# Editing a minibinder against an archaeal NUDIX hydrolase

Target, an archaeal NUDIX hydrolase: MDGKLVEVVDRTDRVVGTAPRSEVHEMGALHRAVHVWVFNREAKLFLQKRLPDKPLYPNLWESSVGKQVELNESYEEAALRGLKEELNLSFSAGLLPIKFGKTDFGDGRNRELITLFTVVHDGRIKIHTEKMAEGQFFGLYDVRELVKENKVTPSFRALFKWWGREKK

Starting binder: DIDDMFRELEDMEDEMAAIGIDSEEFDLQPFLIREQIEALRDRARRMDEEEYAAIVEEIKELLEALRERLDRLERRARRR

Folding the sequences together gives this model.
């Protein structure tokens, strides 16, 4: 973990402090995160599979991109940074990531105020094998099967259920 | 034109409802397209002509893909 600072927030997204990224989990502090969901033009969702040597949730599927928001970084900047760093995708022209909404998540080890972005990208995504074990577009039926089989991270499960309720 | 894209999307949504196609992925396509059209409308004043034109072109490709998929499903529904 690096020594970068993150903002500690309340549930209304008001900053109440800062903390090192390495300490925020031990504090149980609510902090800002972004997730980006990349859909193709057929509305299949790209998921990444965590590396087998990850200390938490190895080999589980998660959002296309997940990033903690850094100090002095906007939600949009964090989403674009994550798309570039994790998927090598840049959106300087054409369709842009769109803010869908914001929800909180906590599982006893991580408390995040998550802003979800969606974006449509109809092309190949070249994965970085040093960052993720696999990457694949899934139809929603297959995503629900992954959730049912406990093959997704807890944050993705919560986001997926929340998103399904909200998009109606 | 943004209004024309919304109308085209609404026409396809009405066609989907009329033939009773029930596919969650198919329902998601118009939702994603609508989000893109709305985002373009909200941001249009802040982008230059080249940016705007590029986004319009991308959205039209999404609409065309939805139209092609809908046409295939309509043909299947008629055979029943």
């Amino acid at each position: 973990m690096d020594g970068k600072l993150v903002e500690v927030v309340d549930r209304t997204d008001r900053v109440v402090g800062t903390a090192p990224r390495s300490e925020v989990h031990e504090m149980g502090a609510l902090h800002r995160a972004v997730h980006v969901w990349v859909f193709n033009r057929e509305a299949k969702l790209f998921l990444q599979k965590r590396l087998p040597d990850k200390p938490l949730y190895p080999n589980l599927w998660e959002s296309s991109v997940g990033k903690q928001v850094e100090l002095n970084e906007s939600y949009e900047e964090a989403a674009l940074r994550g798309l570039k760093e994790e998927l090598n995708l840049s959106f300087s022209a054409g369709l842009l990531p769109i803010k869908f909404g914001k929800t909180d998540f906590g599982d006893g080890r991580n408390r995040e105020l998550i802003t979800l972005f969606t974006v449509v990208h109809d092309g190949r995504i070249k994965i970085h094998t040093e960052k993720m074990a696999e990457g694949q577009f899934f139809g929603l039926y297959d995503v629900r099967e992954l959730v049912k089989e406990n093959k997704v991270t807890p944050s993705f499960r919560a986001l997926f259920k929340w998103w399904g309720r909200e998009k109606k | 034109d943004i209004d024309d894209m919304f109308r085209e999307l609404e026409d396809m949504e009405d066609e989907m409802a009329a033939i009773g196609i029930d596919s969650e992925e198919f329902d998601l396509q118009p939702f994603l397209i609508r989000e893109q059209i709305e985002a373009l409308r909200d941001r249009a004043r802040r982008m230059d002509e080249e940016e705007y034109a590029a986004i319009v072109e991308e959205i039209k490709e999404l609409l065309e893909a939805l139209r092609e998929r809908l046409d295939r499903l309509e043909r299947r529904a008629r055979r029943r």

All structures and outcomes here are computed predictions, not laboratory measurements.

## Glu24→Tyr, Glu25→Met, Glu61→Gln, Ala65→Trp

Binder Glu24 and Glu61 form salt bridges with target Arg144 and Arg41, and Ala65 grazes Arg41. Glu25 rests on target Gly139 and Leu140, hydrogen-bonding to the latter's backbone.

This candidate is predicted to bind much more weakly than the starting design, which remains the incumbent. Trp65 reaches target Arg41 and Glu42, but the other new residues hold nothing steadily. Losing the charge pairs probably contributes.

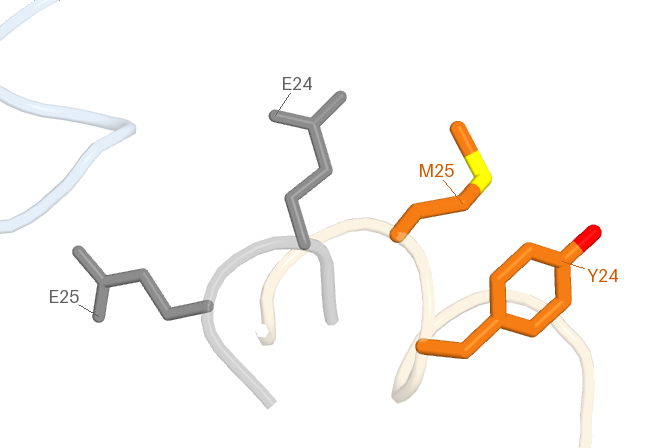
Glu25→Met and Glu24→Tyr, with the old binder overlaid on the new pose: old side chains are gray, new ones orange, and target residues, absent here, blue. In every panel, a dashed line is a polar contact in that particular model; only those that persist from model to model count as bonds in the text.

## Asp22→Pro, Gln36→Glu

The binder's loop residue Asp22 has no lasting contact, while Gln36, in helix 2, lies against target Leu95 and Ile98.

Predicted affinity is far lower. Glu36 keeps only Leu95, Pro22 stays unengaged, and binder Glu25 loses its backbone hydrogen bond. A charge may suit this greasy patch poorly, or proline may distort the loop.

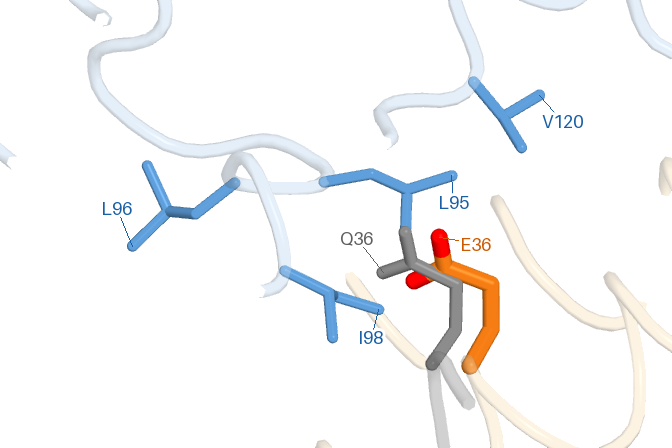
Gln36→Glu beside target Leu95, Leu96, Ile98 and Val120.

## Leu32→Val, Gln36→Ile, Ala39→Gly, Arg69→Leu

Binder Leu32 sits on target Phe39 and Ala43, Gln36 on Leu95 and Ile98, and Ala39 on Ile98. Arg69 skims target Glu42.

The candidate is predicted to bind far more weakly, with no reliable placement. Glycine and β-branched residues are poorer helix formers, so helix 2 may suffer.

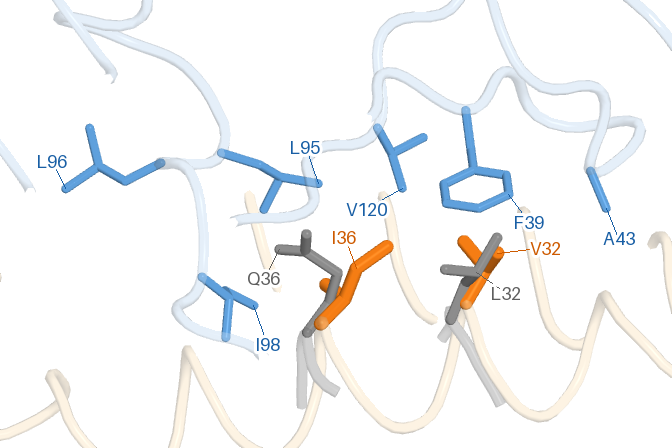
Gln36→Ile and Leu32→Val near target Phe39, Ala43, Leu95 and Ile98.

## Gln36→Met, Ile59→Tyr

Both binder residues meet target Leu95, Ile59 only faintly, and Gln36 also touches Ile98.

Predicted affinity falls sharply. Met36 contacts target Ile98 and Val120, and Tyr59 hydrogen-bonds to Gly94's backbone. However, binder Leu62 leaves Val120 and Glu25 stops packing against Leu140, so the new side chains may unseat the helices.

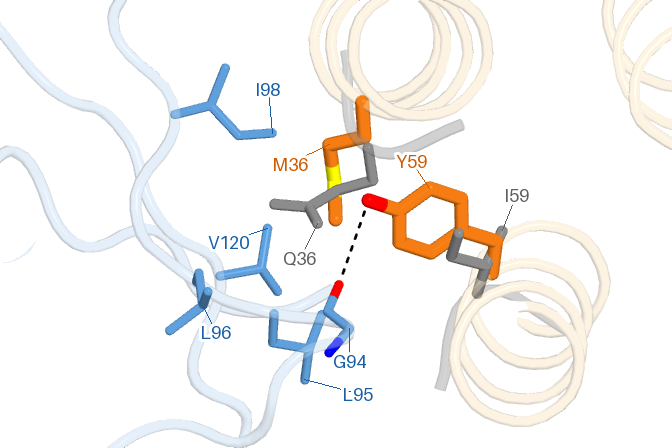
Gln36→Met and Ile59→Tyr with target Gly94, Leu95, Ile98 and Val120.

## Leu28→Glu, Ala54→Trp

Binder Leu28 nestles among target Phe39, Ala43, Leu140 and Trp163, while Ala54 brushes Gly94.

Much weaker binding is predicted. Glu28 gains a salt bridge with target Lys167 but abandons Phe39 and Ala43, and Trp54 reaches Leu95. Binder Glu25 also releases Leu140. A charge pair probably cannot replace good hydrophobic packing here.

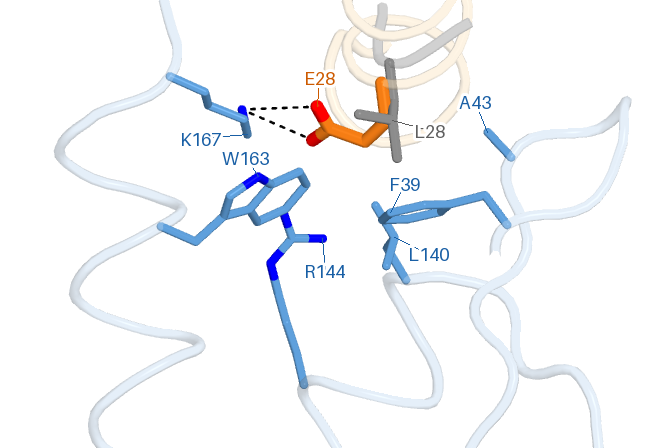
Leu28→Glu among target Phe39, Ala43, Leu140, Trp163 and Lys167.

## Leu28→Met, Glu35→Leu, Glu58→Tyr, Glu61→Asp

Binder Leu28 fills the hydrophobic patch around target Phe39. Glu35 hydrogen-bonds to target Thr118, Glu58 leans on Leu95, and Glu61 pairs with Arg41.

Predicted affinity ends up far below the incumbent's. Tyr58 covers target Leu95 and Val120, but Met28 misses Ala43, Leu35 cannot hydrogen-bond through its side chain, and the shorter Asp61 hardly reaches Arg41. These losses may add up.

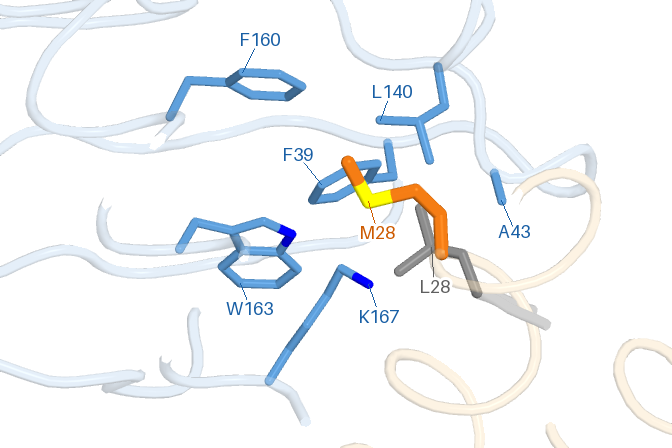
Leu28→Met with target Phe39, Ala43, Leu140 and Trp163.

## Gln36→Glu, Glu49→Arg

Binder Gln36 contacts target Leu95 and Ile98, whereas Glu49 has no regular partner.

This pair is predicted to bind much more weakly, and no dependable pose emerges. Glu36 has now fared badly with different companion edits, strengthening the suspicion that negative charge is unwelcome there.

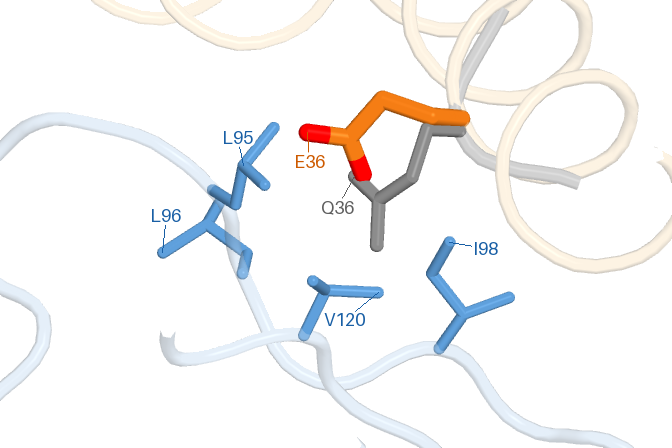
Gln36→Glu overlaid on the earlier pose, near target Leu95, Ile98 and Val120.

## Leu32→Asn, Ala54→Ile, Glu61→Met, Leu62→His

Binder Leu32 covers target Phe39 and Ala43, and Ala54 just reaches Gly94. Glu61 and Leu62 both engage target Arg41, with Leu62 also on Val120.

Predicted affinity drops steeply, and the binder's position is uncertain. Making both leucines polar while removing a salt bridge plausibly loosens helices 2 and 3 together.

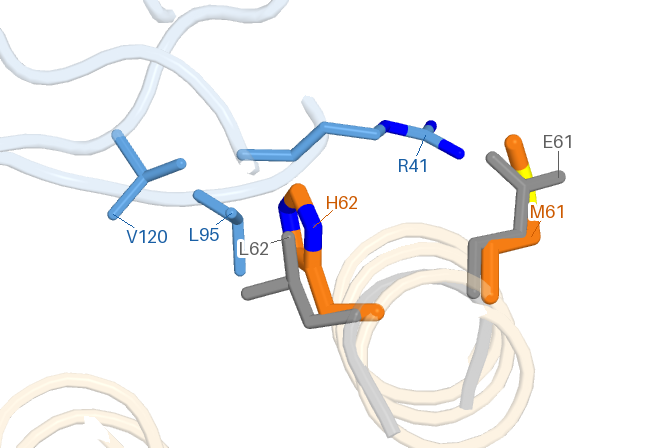
Leu62→His and Glu61→Met superposed on the earlier pose, with target Arg41, Leu95 and Val120.

## Leu32→Ala, Gln36→Trp, Ile55→Leu, Ala65→Val

Binder Leu32 lies on target Phe39 and Ala43, Gln36 on Leu95 and Ile98, and Ile55 on Gly94. Ala65 is at the edge of Arg41.

The candidate is predicted to bind far more weakly and finds no convincing pose. Alanine may leave a gap, while tryptophan may crowd the neighbouring helical turn.

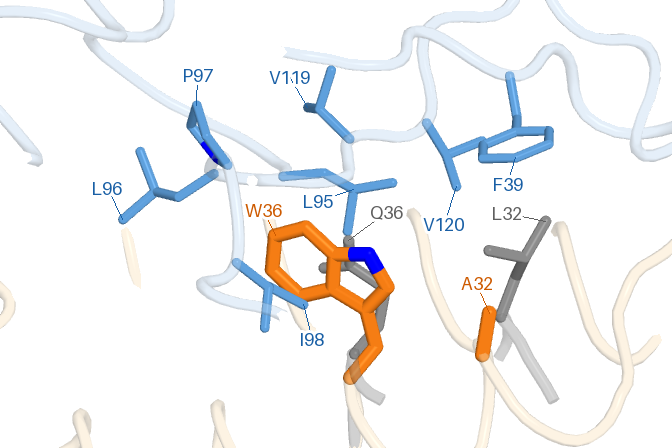
Gln36→Trp and Leu32→Ala placed on the earlier pose, by target Phe39, Leu95 and Ile98.

## Glu25→Arg, Phe31→Asp, Leu32→Arg, Glu61→Gln

Binder Glu25 touches target Gly139 and Leu140, Phe31 touches Phe100 and Lys167, and Leu32 touches Phe39 and Ala43. Glu61 pairs with Arg41.

Predicted affinity is much lower, without a trustworthy complex. Charges at binder positions 31 and 32 would probably be costly to bury against the target's aromatic rings.

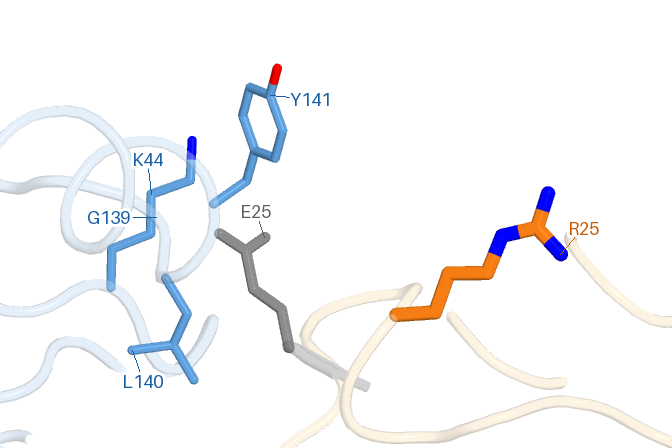
Glu25→Arg overlaid on the earlier pose, near target Lys44, Gly139, Leu140 and Tyr141.

## Leu28→Met, Ala54→Val, Leu62→Val, Ala65→Phe

Binder Leu28 occupies the target's Phe39 patch, and Leu62 spans Arg41 and Val120. Ala54 and Ala65 lightly touch Gly94 and Arg41, respectively.

The prediction is for far weaker binding. Phe65 settles on target Arg41 and Glu42, but Met28 loses Phe39 and Ala43, and neither valine keeps a contact. Shape seems to matter as well as hydrophobicity.

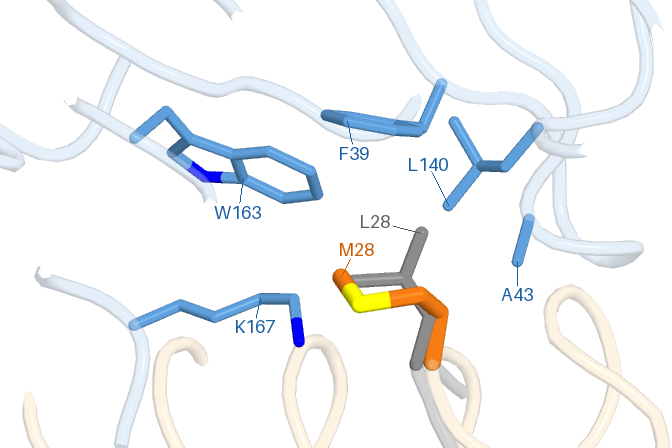
Leu28→Met beside target Phe39, Ala43, Leu140, Trp163 and Lys167.

## Gln36→Pro, Glu51→Asp

Binder Gln36 rests against target Leu95 and Ile98, and Glu51 has no persistent contact.

Predicted affinity is again far lower, with no credible docking. Proline lacks the backbone NH that a helix needs and likely kinks helix 2.

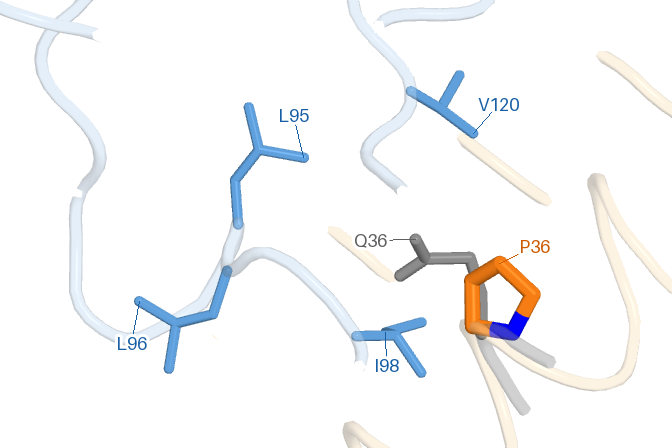
Gln36→Pro with target Leu95, Leu96, Ile98 and Val120.

## Glu24→Gln, Glu35→Asp, Glu51→Val, Ala54→Leu

Binder Glu24 pairs with target Arg144, Glu35 hydrogen-bonds to Thr118, and Ala54 grazes Gly94. Glu51 is unengaged.

This candidate is predicted to bind much more weakly. Asp35 meets target Ile98 and Leu54 meets Ala93, while Val51 stays free. Gln24 merely brushes Lys167, and binder Glu25 lets go of Leu140. Losing the Arg144 salt bridge may loosen this end of helix 2.

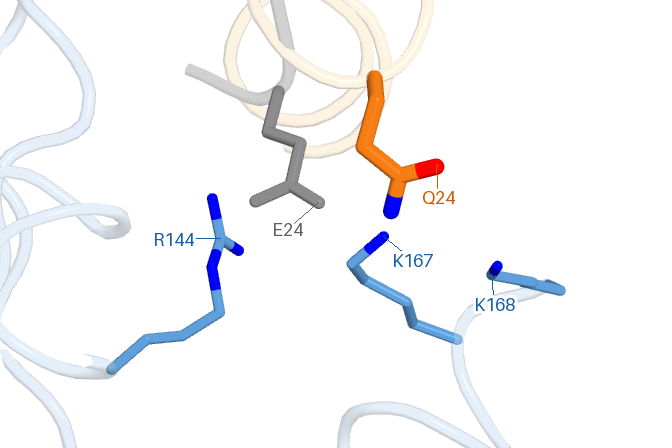
Glu24→Gln near target Arg144, Lys167 and Lys168.

## Asp11→Ser, Glu35→Arg

Asp11, in binder helix 1, makes no steady contact, while Glu35 hydrogen-bonds to target Thr118.

Predicted affinity is essentially unchanged, so the incumbent stays. Ser11 remains free. Arg35 lies along target Ile98 and Phe100 and hydrogen-bonds to Lys99's backbone, which may compensate for losing Thr118.

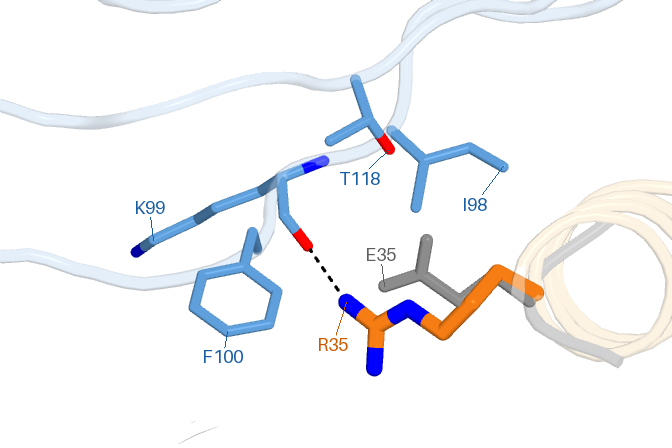
Glu35→Arg with target Ile98, Lys99, Phe100 and Thr118.

## Met47→Leu, Ala54→Glu, Ile55→Ala, Glu64→Ala

Binder Ile55 presses on target Gly94, which Ala54 only skims. Met47 and Glu64 have no stable partners.

The candidate is predicted to bind more tightly and becomes the incumbent, carrying all these edits forward. Glu54 contacts target Ala93 and Gly94, Ala55 keeps Gly94, and Leu47 and Ala64 show no steady contact. Binder Gln36 and Arg43 gain hydrogen bonds to the backbone of target Leu96 and Gly94, respectively. A smaller residue at 55 may let this target loop approach, though no edit is tested alone.

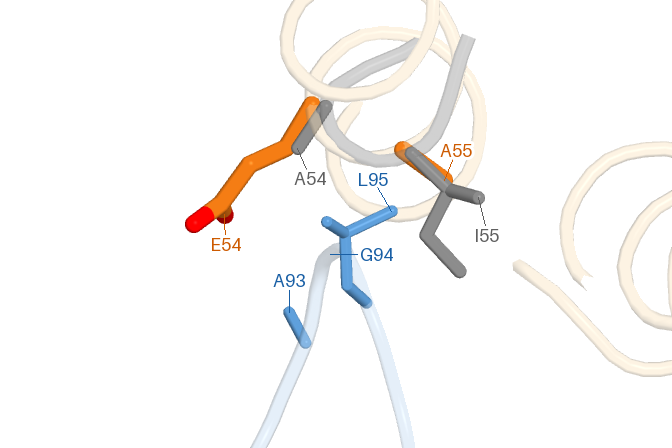
Ile55→Ala and Ala54→Glu against target Ala93, Gly94 and Leu95.

## Glu58→His, Ile59→Leu

In the new incumbent, binder Glu58 lies on target Gly94 and Leu95 and hydrogen-bonds to Leu95's backbone. Ile59 just reaches Leu95.

Predicted affinity is higher, and both edits are kept. His58 stays on target Leu95 and hydrogen-bonds to Asp122, while Leu59 has no lasting contact. Binder Arg43 switches to the backbone of target Leu96 and Pro97, and Gln36 trades Leu95 and its Leu96 bond for Val120. Histidine plausibly suits the nearby aspartate better than glutamate does, although Leu59 could also contribute.

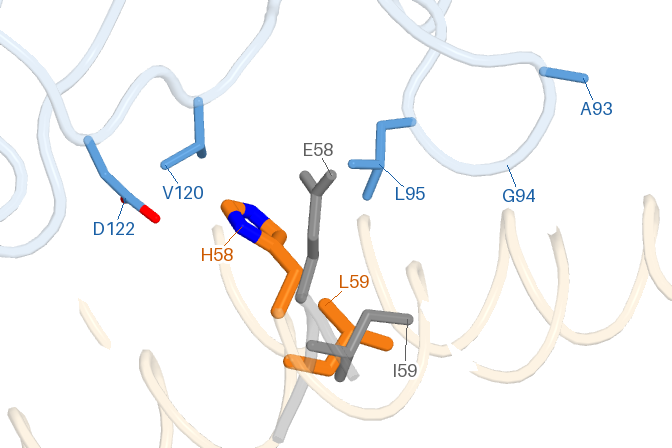
Glu58→His and Ile59→Leu with target Gly94, Leu95, Val120 and Asp122.

## What the target wants

That last candidate is the best overall, with a confidently modelled interface and far higher predicted affinity than the starting design.

Final binder: DIDDMFRELEDMEDEMAAIGIDSEEFDLQPFLIREQIEALRDRARRLDEEEYAEAVEHLKELLAALRERLDRLERRARRR

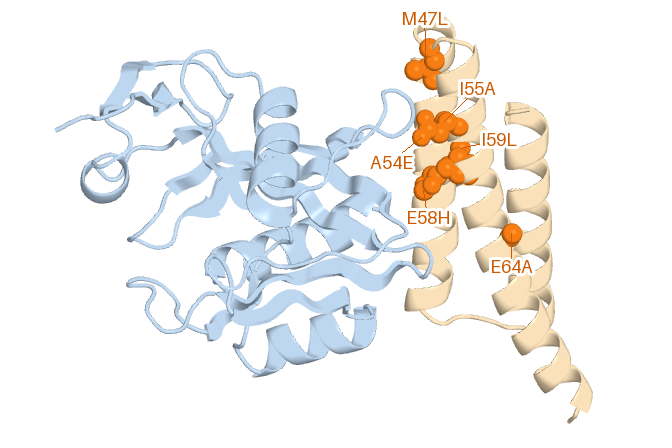
The final complex, with the target pale blue, the binder pale orange and the changed side chains as orange spheres.

The predictions favor leucines at binder positions 28 and 32 against target Phe39 and Ala43, and at 62 against Arg41 and Val120. Around them, they favor keeping Glu24 paired with target Arg144, Gln29 bonded to Arg41's backbone, Phe31 on Lys167, and the neutral, helix-friendly Gln36.

The gains center on the target loop from Ser92 to Pro97, along with Asp122. In the final model, binder Glu54 hydrogen-bonds to Ser92, Leu47 reaches Ala93 and Gly94, small Ala55 sits on Gly94, Arg43 bonds to the loop's backbone, and His58 bonds to Asp122. Binder position 35 tolerates arginine. Glu61 is less clear: every candidate replacing it has lower predicted affinity, yet it ends up without its salt bridge, near the like-charged target Asp122.

The predictions disfavor charging, shrinking or reshaping the key leucines, neutralizing Glu24, and placing charge, bulk or proline at binder position 36. Since edits always come in groups, these preferences are inferences from recurring patterns.